# An antibody Fv against ribosome-binding factor A

The surface this antibody covers is made mostly of helices and loops, with acidic and hydrophobic side chains lying close together. It belongs to ribosome-binding factor A from Bartonella bacilliformis. All structures here are modeled, and the effects on binding are computed estimates that no experiment has tested.

Target sequence: MKHADLSQRQLRVGEQVRHALAHMLQRGILLDDALKDVVFSVSEVRMSPDLKIATCFVSFLNTVDDISRATLIKVLNKHSRFIRGEISSSLRQMKYMPELRFRLDNSFDNFSKIDALLRLPEVARDLHHHKPED

Starting binder: VH: EVQLVQSGAEVKKPGSSVKVSCKASGGSFRNSAISWVRQAPGQGLEWMGAIFLKYKAENYAQKFQGRVTITADESTSTAYMELSSLRSEDTAVYYCARSAGGISGLAYWGQGTLVTVSS VL: NFMLTQPHSVSESPGKTVTISCTRSSGSGSRLSVQWYQQRPGSAPTTVIYENSKRPSGVPDRFSGSIDSSSNSASLTISGLKTEDEADYYCQSVDLAEAAVIFGGGTKLTVL

Backbone model:
Amino acid sequence: MKHADLSQRQLRVGEQVRHALAHMLQRGILLDDALKDVVFSVSEVRMSPDLKIATCFVSFLNTVDDISRATLIKVLNKHSRFIRGEISSSLRQMKYMPELRFRLDNSFDNFSKIDALLRLPEVARDLHHHKPED
Amino acid sequence: EVQLVQSGAEVKKPGSSVKVSCKASGGSFRNSAISWVRQAPGQGLEWMGAIFLKYKAENYAQKFQGRVTITADESTSTAYMELSSLRSEDTAVYYCARSAGGISGLAYWGQGTLVTVSS
Amino acid sequence: NFMLTQPHSVSESPGKTVTISCTRSSGSGSRLSVQWYQQRPGSAPTTVIYENSKRPSGVPDRFSGSIDSSSNSASLTISGLKTEDEADYYCQSVDLAEAAVIFGGGTKLTVL
């Protein structure tokens, strides 16, 4: 039913933006001091029908209380223009670079998928440069 | 050990502003937000907004957007809440509260500051 | 923002068990995460349960919390009721989509 509202182009472009954001984050670019010790990922990007707006859903991977998560999303949006610039070279085939809008991932499906992925041995080994909090 | 100590009670006229302070002592302010929560007489708790002290990142409840300003001074470990254009329905006890780092929920509460708005 | 609905009041005799419900309005897709606060008259709230079922140090184990995902609700259970448990109780969660802290309307517990 929500799938009927999205085109294949919106889905493909959203995945391209998501991949570019993931690649930027793997490079360890520090966006703001508030994000220095915070591990997060972009779980999904949804494009507007005109492809001018990218809604980027964020999941935080380490223990951060809910009020702080909400506040950190506002920090990400404060830097949306800088982030757009950082990923623009990865998206040269697009005629328009979309405006980025960050939101907390509040979907049961997306949250459950990220949690399950973190428990897989391959993904846990790939993320372990953020060492156990214990 | 962790304490949040607020400024004293205030009586204000409609249309004026009030600024309440919240000094935190004992423990770390790292990575936790200070929230402001109010409670009108005989009423429930109402969240107004929060500030992330170390980085001064704010988050306001939509009901108060445009009337509330939350600020912080990290050097004195003090948060401030200013509410403008006061009305009689703003009469309430105003609390500051914060989480224990990394744990959800408001673990530490100030003693409350009564603000009375009367004509 | 979603709403959290609590019964307005509950009462029970000393030594008995009471359960206070907290129901999140429909339409939320996020996992329910609830805190519970006790507030005695004239005092600031104190945390009795955080992250659904965890107790802070100093809170007796007769206080317990649970969630029920199928009914989109949380419960605070107090066994072995004592007269000092007479207070207002608030549930609280975060609307992650709206970046807002939400409190329930509160429940007055009377110990008869």

Binder residues carry HC for the heavy chain or LC for the light chain, and unprefixed residues belong to the target. Numbering runs sequentially along each chain. Each mutant is compared with the parent sequence, the best design so far, and its swaps are carried forward only if it improves on that parent.

## The light-chain loops and CDR-H3

The binder bearing LC Leu32→Ala is predicted to engage the target more tightly than the starting sequence does. The start has no reliable binding pose, whereas the mutant settles with LC Ala32, in CDR-L1, against Asp66. The smaller side chain may let the loop approach where leucine would crowd it. This mutant becomes the parent sequence.

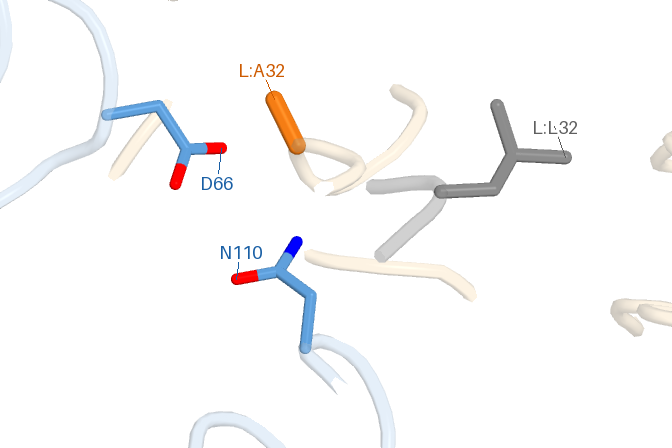
LC Leu32→Ala near Asp66 and Asn110, with the old binder laid onto the new pose, the old side chain gray, the new one orange and target residues blue. Here and below, any dashes link polar atoms that lie close in one sampled model; only those that persist from model to model count as bonds in the text.

Against this parent, HC Gly102→Arg + HC Ala107→Asp + LC Ala99→Val is predicted to bind more weakly. HC Gly102 only grazes the loop from Thr63 to Asp65, while the arginine makes a backbone hydrogen bond with Asp65 and reaches the stretch from Lys131 to Glu133. LC Val99 adds Thr71, and HC Asp107 finds no steady partner. The pose shifts, taking HC Phe52 off Ile67 and Thr71 and HC Tyr55 off Leu72. That lost aromatic packing may outweigh the gains.

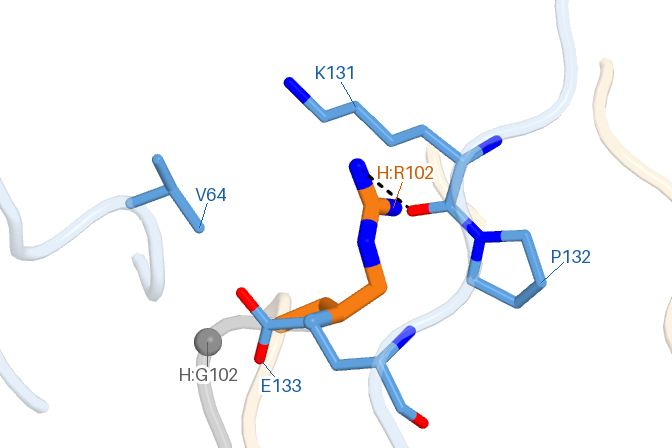
HC Gly102→Arg with Val64, Lys131, Pro132 and Glu133.

With LC Ser30→Arg, the binder is expected to track the parent closely. Serine touches Asn106, and arginine extends this to Leu104 and to salt bridges with Asp66 and Asp109. It also approaches Arg69, and HC Asn59 loses its hydrogen bond to Thr71, so repulsion and rearrangement may cancel the attraction.

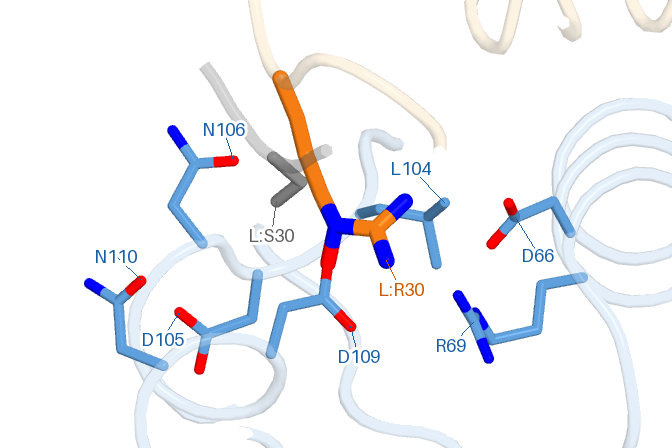
LC Ser30→Arg among Asp66, Arg69, Leu104, Asn106 and Asp109.

LC Asn52→Tyr + LC Val94→Glu greatly weakens predicted binding, and no reliable pose remains. In the parent, LC Asn52 has no steady contact, but LC Val94 in CDR-L3 rests against Asp66 and Ile67. A carboxylate placed beside an acid and a hydrophobic side chain is the likelier cause, although neither swap is tested alone.

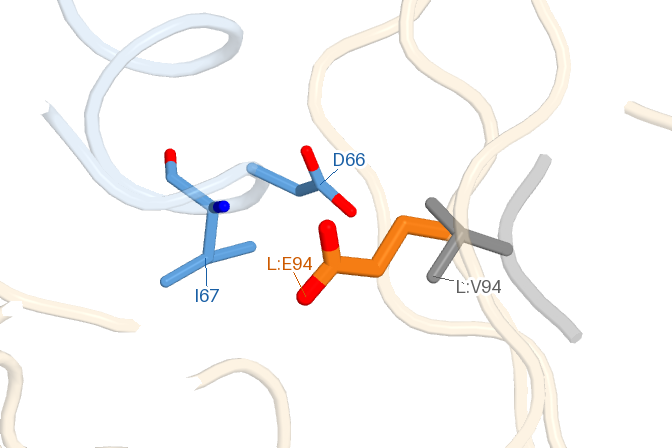
LC Val94→Glu beside Asp66 and Ile67.

For HC Ser104→Lys, the computed effect is inconsequential. This CDR-H3 serine hydrogen-bonds to the side chain and backbone of Asp66. Lysine instead bonds to the Val64 backbone and touches Phe111, with its charge close to Arg69, in what appears to be an even trade.

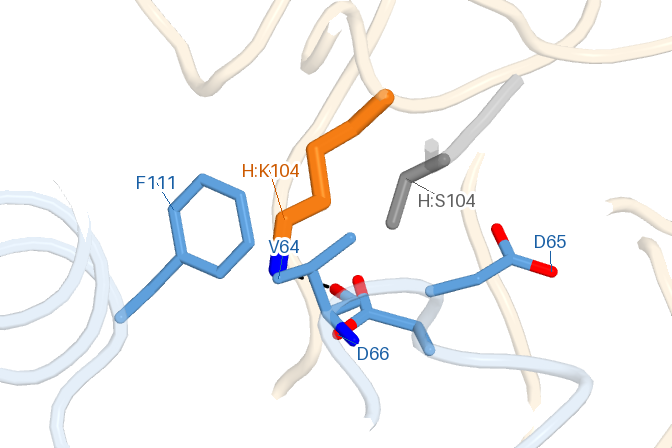
HC Ser104→Lys with Val64, Asp65, Asp66 and Phe111.

The binder bearing LC Glu51→Gly is modeled as holding the target about as tightly as the parent. Neither residue makes steady contact from this CDR-L2 position, which suggests that the side chain is dispensable, even though the pose moves.

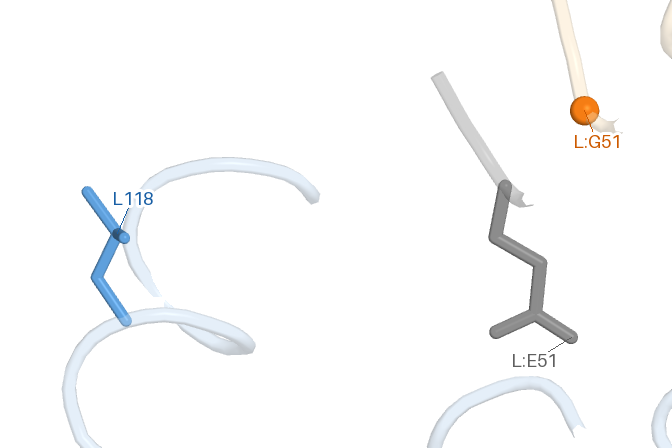
LC Glu51→Gly with Leu118.

HC Gly27→Leu + HC Ser104→Lys + LC Lys54→Leu and the parent are predicted to bind about equally. HC Leu27 gains contact with Asp134, while LC position 54 stays unengaged. This time HC Lys104 replaces the serine's hydrogen bonds with a salt bridge to Asp66, but nearby Arg69 and Lys113 may offset it.

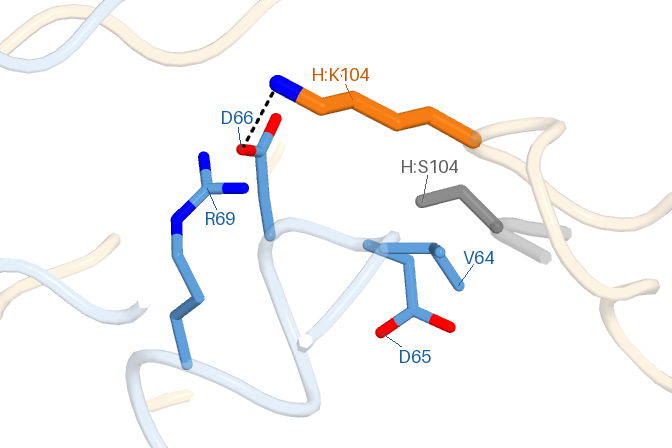
HC Ser104→Lys with Val64, Asp65, Asp66 and Arg69.

With LC Gly29→Ile + LC Val94→Phe + LC Ala99→Val, expected binding stays close to the parent's. LC position 29 has no steady contact either way, and LC Val99 keeps Ala70 while exchanging Lys74 for Ile67. LC Phe94 meets Asp66 and Ile67 as valine does, suggesting that this site accepts bulk more readily than negative charge.

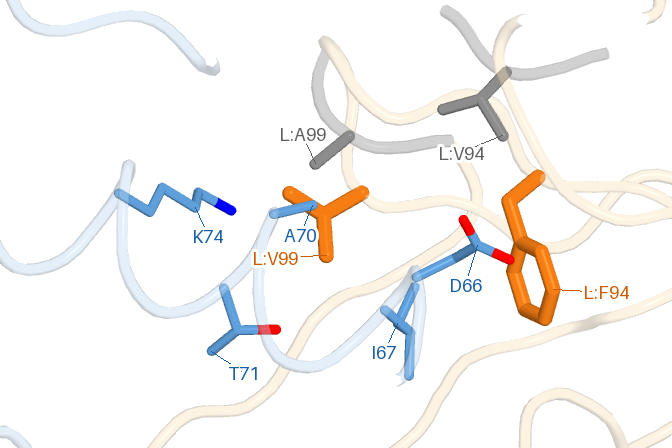
LC Val94→Phe and LC Ala99→Val with Asp66, Ile67, Ala70, Thr71 and Lys74.

## The hydrogen bonds to Asp66

HC Ser104→Asn + LC Arg31→Lys strengthens predicted binding. HC Asn104 preserves the serine's hydrogen bonds to Asp66 and also nestles against Asp65 and Asp66. LC position 31 has no steady contact before or after. A snugger fit by the neutral amide is a plausible explanation, but the swaps are not separated, and both enter the parent sequence.

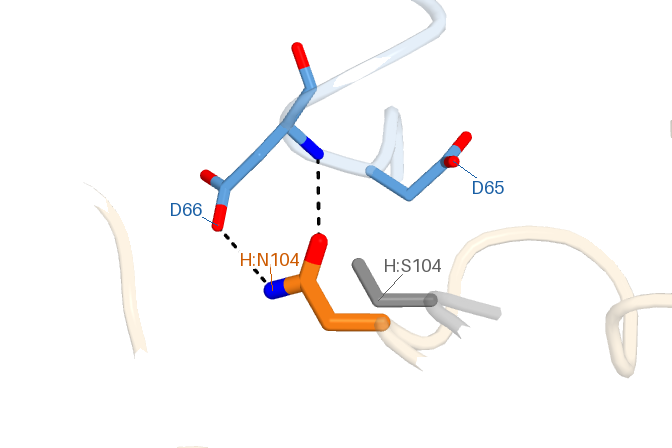
HC Ser104→Asn beside Asp65 and Asp66.

The computed verdict on LC Ser33→Asp is little change. Serine hydrogen-bonds to Asp66 through both its backbone and its hydroxyl. Aspartate keeps only the backbone bond and brings like charges together. New heavy-chain contacts with Arg125 and Glu133 in the shifted pose may compensate.

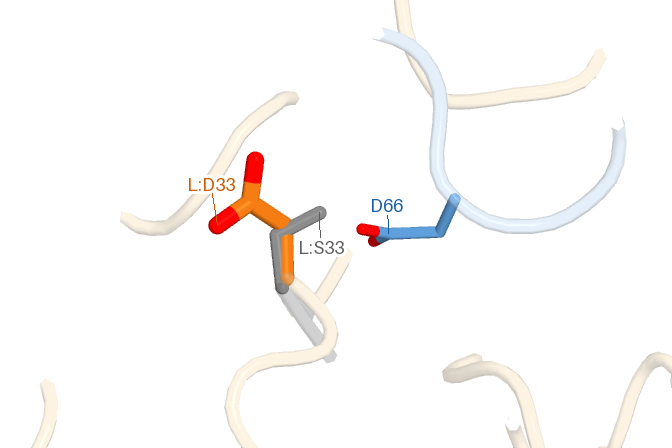
LC Ser33→Asp beside Asp66.

## The heavy-chain loops and the rim of the site

The binder bearing HC Lys54→Tyr + LC Gly29→His + LC Val101→Met is predicted to engage slightly more tightly than the parent. In CDR-H2, HC Lys54 only brushes Asp37, whereas tyrosine lies against Ser68 and hydrogen-bonds to it. Neighboring HC Tyr55 leaves Ala34 for Leu35, Thr71 and the Ser68 backbone. LC Met101 keeps the valine's contact with Ile67, and LC His29 is unengaged. The gain may reflect better seating of CDR-H2, and all three swaps are kept.

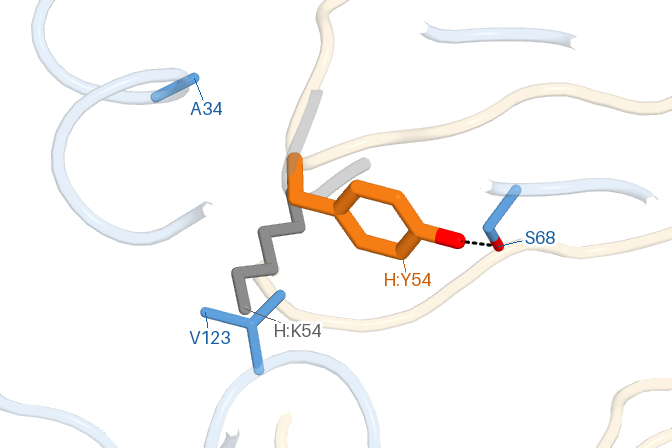
HC Lys54→Tyr with Ala34, Ser68 and Val123.

Against the updated parent, HC Ser28→Asn + HC Gly101→Glu binds about the same in the model. HC position 28 has no steady partner in either form. Unlike glycine, HC Glu101 makes a backbone hydrogen bond to Arg119, but its charge sits near Glu122, which may erase any benefit.

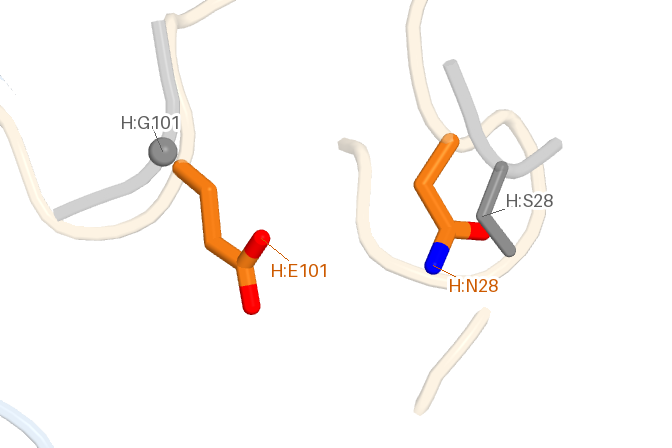
HC Ser28→Asn and HC Gly101→Glu, with no target residue close enough to draw.

With HC Tyr54→Ser + HC Gly101→Tyr + HC Gly102→Phe, the binder is expected to fall slightly short of the parent. The new CDR-H3 residues do more than the glycines: HC Tyr101 makes a backbone hydrogen bond with Asp65, and HC Phe102 meets Val64 and Leu127. However, HC Ser54 and HC Tyr55 both lose Ser68, so the cost in CDR-H2 may exceed these gains.

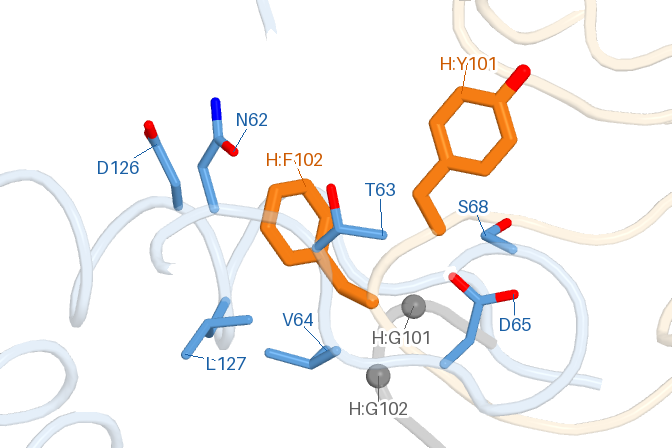
HC Gly101→Tyr and HC Gly102→Phe with Thr63, Val64, Asp65, Ser68 and Leu127.

HC Asn59→Asp + HC Gly101→Trp + LC Lys31→Val leaves predicted binding essentially as it is. HC Asp59 keeps the hydrogen bond to Thr71 and turns the one to Lys74 into a salt bridge. HC Trp101 reaches Leu120 and Ala124, and LC Val31 firms up a glancing contact with Asn106. Charges must shed water to pair, which may limit what the salt bridge adds.

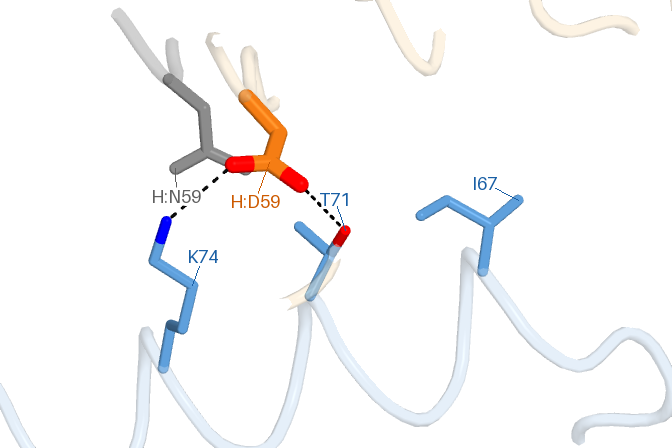
HC Asn59→Asp with Ile67, Thr71 and Lys74.

For HC Gly101→Trp alone, the computed verdict is slightly beneficial, and the swap joins the parent sequence. Here tryptophan, like glycine, has no steady target contact. The pose shifts, bringing HC Trp47 onto Ile67, HC Tyr54 onto Asp37 and HC Tyr55 onto Ala34. These changes also appear in two mutants that make no headway, so contacts do not fully explain the gain.

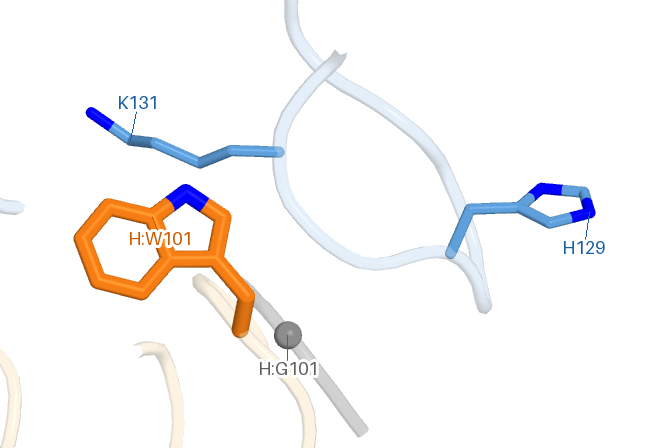
HC Gly101→Trp with His129 and Lys131.

The binder bearing LC Lys31→Ser is predicted to hold on about as tightly as the parent. The lysine, which now leans on Asn106, gives way to a backbone hydrogen bond with the same residue. This position seems to ask little of its side chain.

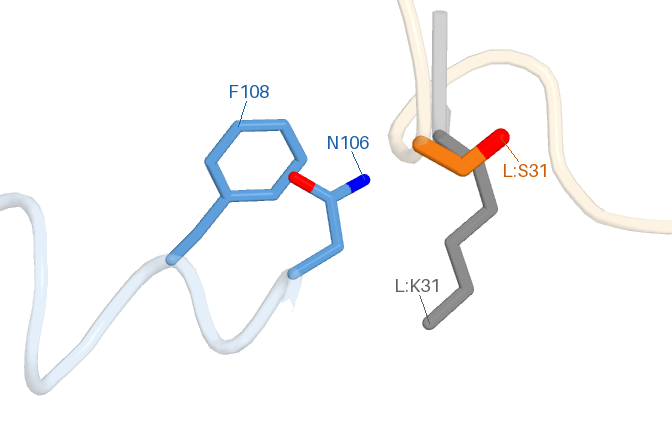
LC Lys31→Ser with Asn106 and Phe108.

Compared with the parent, HC Tyr54→Lys is predicted to bind more weakly. Tyrosine rests against Asp37, whereas lysine only skims Ala34, and the shifted pose takes HC Trp47 off Ile67 and HC Tyr55 off Val38. This single reversal supports a contribution from the tyrosine itself. Its ring may seat the loop better than a flexible cation does, even beside an acidic residue.

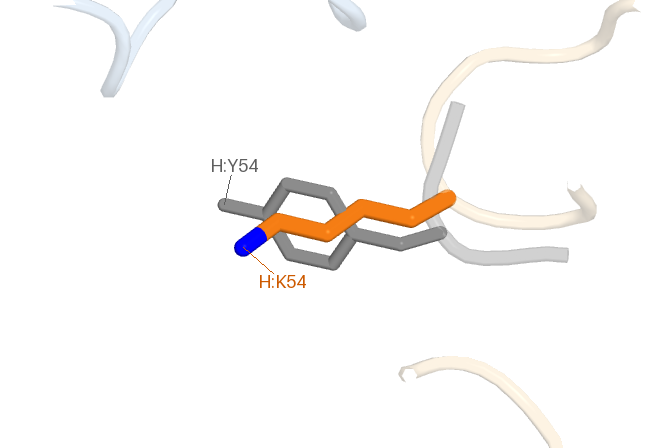
HC Tyr54→Lys, with no target residue close enough to draw.

With HC Trp101→Asp, the binder is expected to stay level with the parent. Where tryptophan has no steady partner, aspartate touches His130 and Pro132 and bonds to the His130 backbone, though it also approaches the like charge of Asp65. A large aromatic side chain therefore seems optional here.

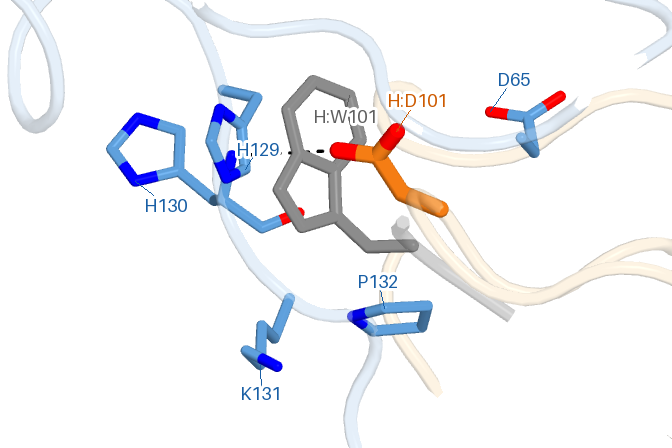
HC Trp101→Asp with Asp65, His129, His130, Lys131 and Pro132.

HC Ser28→Asn + HC Asn31→Lys + HC Ala57→Leu slightly strengthens predicted binding, and all three swaps are kept. The CDR-H1 positions have no steady contact before or after. HC Ala57 scarcely reaches Ala34, while leucine spans Ala34, Thr71 and Val75. Covering this largely nonpolar patch is the likeliest source of the gain, although no mutant isolates it.

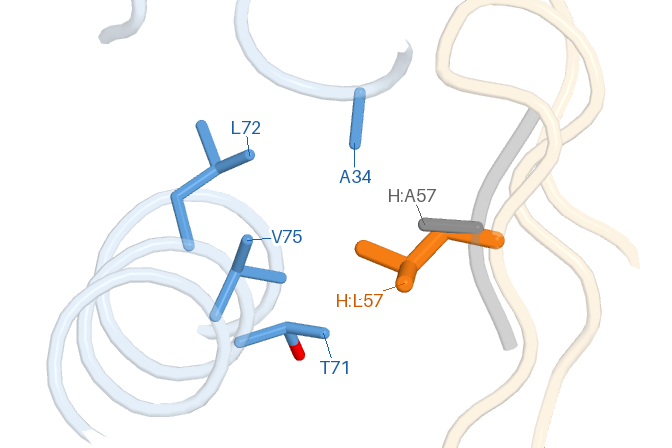
HC Ala57→Leu with Ala34, Thr71, Leu72 and Val75.

## The interface as a whole

This last mutant is the best of the series, with a confidently modeled interface and far better predicted binding than the start. It carries HC Ser28→Asn + HC Asn31→Lys + HC Lys54→Tyr + HC Ala57→Leu + HC Gly101→Trp + HC Ser104→Asn, together with LC Gly29→His + LC Arg31→Lys + LC Leu32→Ala + LC Val101→Met.

Final binder: VH: EVQLVQSGAEVKKPGSSVKVSCKASGGNFRKSAISWVRQAPGQGLEWMGAIFLYYKLENYAQKFQGRVTITADESTSTAYMELSSLRSEDTAVYYCARSAWGINGLAYWGQGTLVTVSS VL: NFMLTQPHSVSESPGKTVTISCTRSSGSHSKASVQWYQQRPGSAPTTVIYENSKRPSGVPDRFSGSIDSSSNSASLTISGLKTEDEADYYCQSVDLAEAAMIFGGGTKLTVL

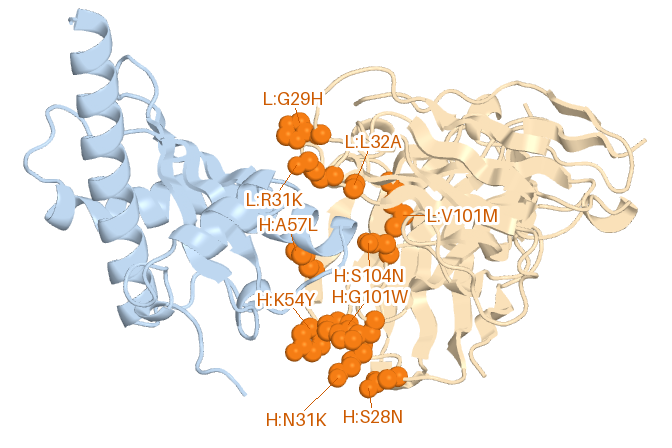
The final complex, with the target pale blue, the binder pale orange and side chains that differ from the start shown as orange spheres.

The predictions favor a binder centered on Asp66 and Ile67. Asp66 suits neutral hydrogen-bond donors, here HC Asn104 and LC Ser33, with a small side chain at LC position 32 and nonpolar support from LC Leu96. Ile67 suits a hydrophobic surround of HC Trp47, HC Phe52, LC Val94 and LC Met101.

Beside that center, the models favor aromatic and aliphatic side chains in CDR-H2: HC Tyr54 on Asp37, HC Tyr55 on Ala34, Val38 and Leu72, and HC Leu57 reaching Val75. Polar HC Asn59 pairs with Thr71 and Lys74, while LC Ala99 covers Ala70.

The predictions argue against leucine at LC position 32, lysine at HC position 54 and, less certainly, an acid at LC position 94. Extra salt bridges and contacts with the target's C-terminal tail bring no clear predicted benefit, and appear to be a poor exchange for the packing of CDR-H2.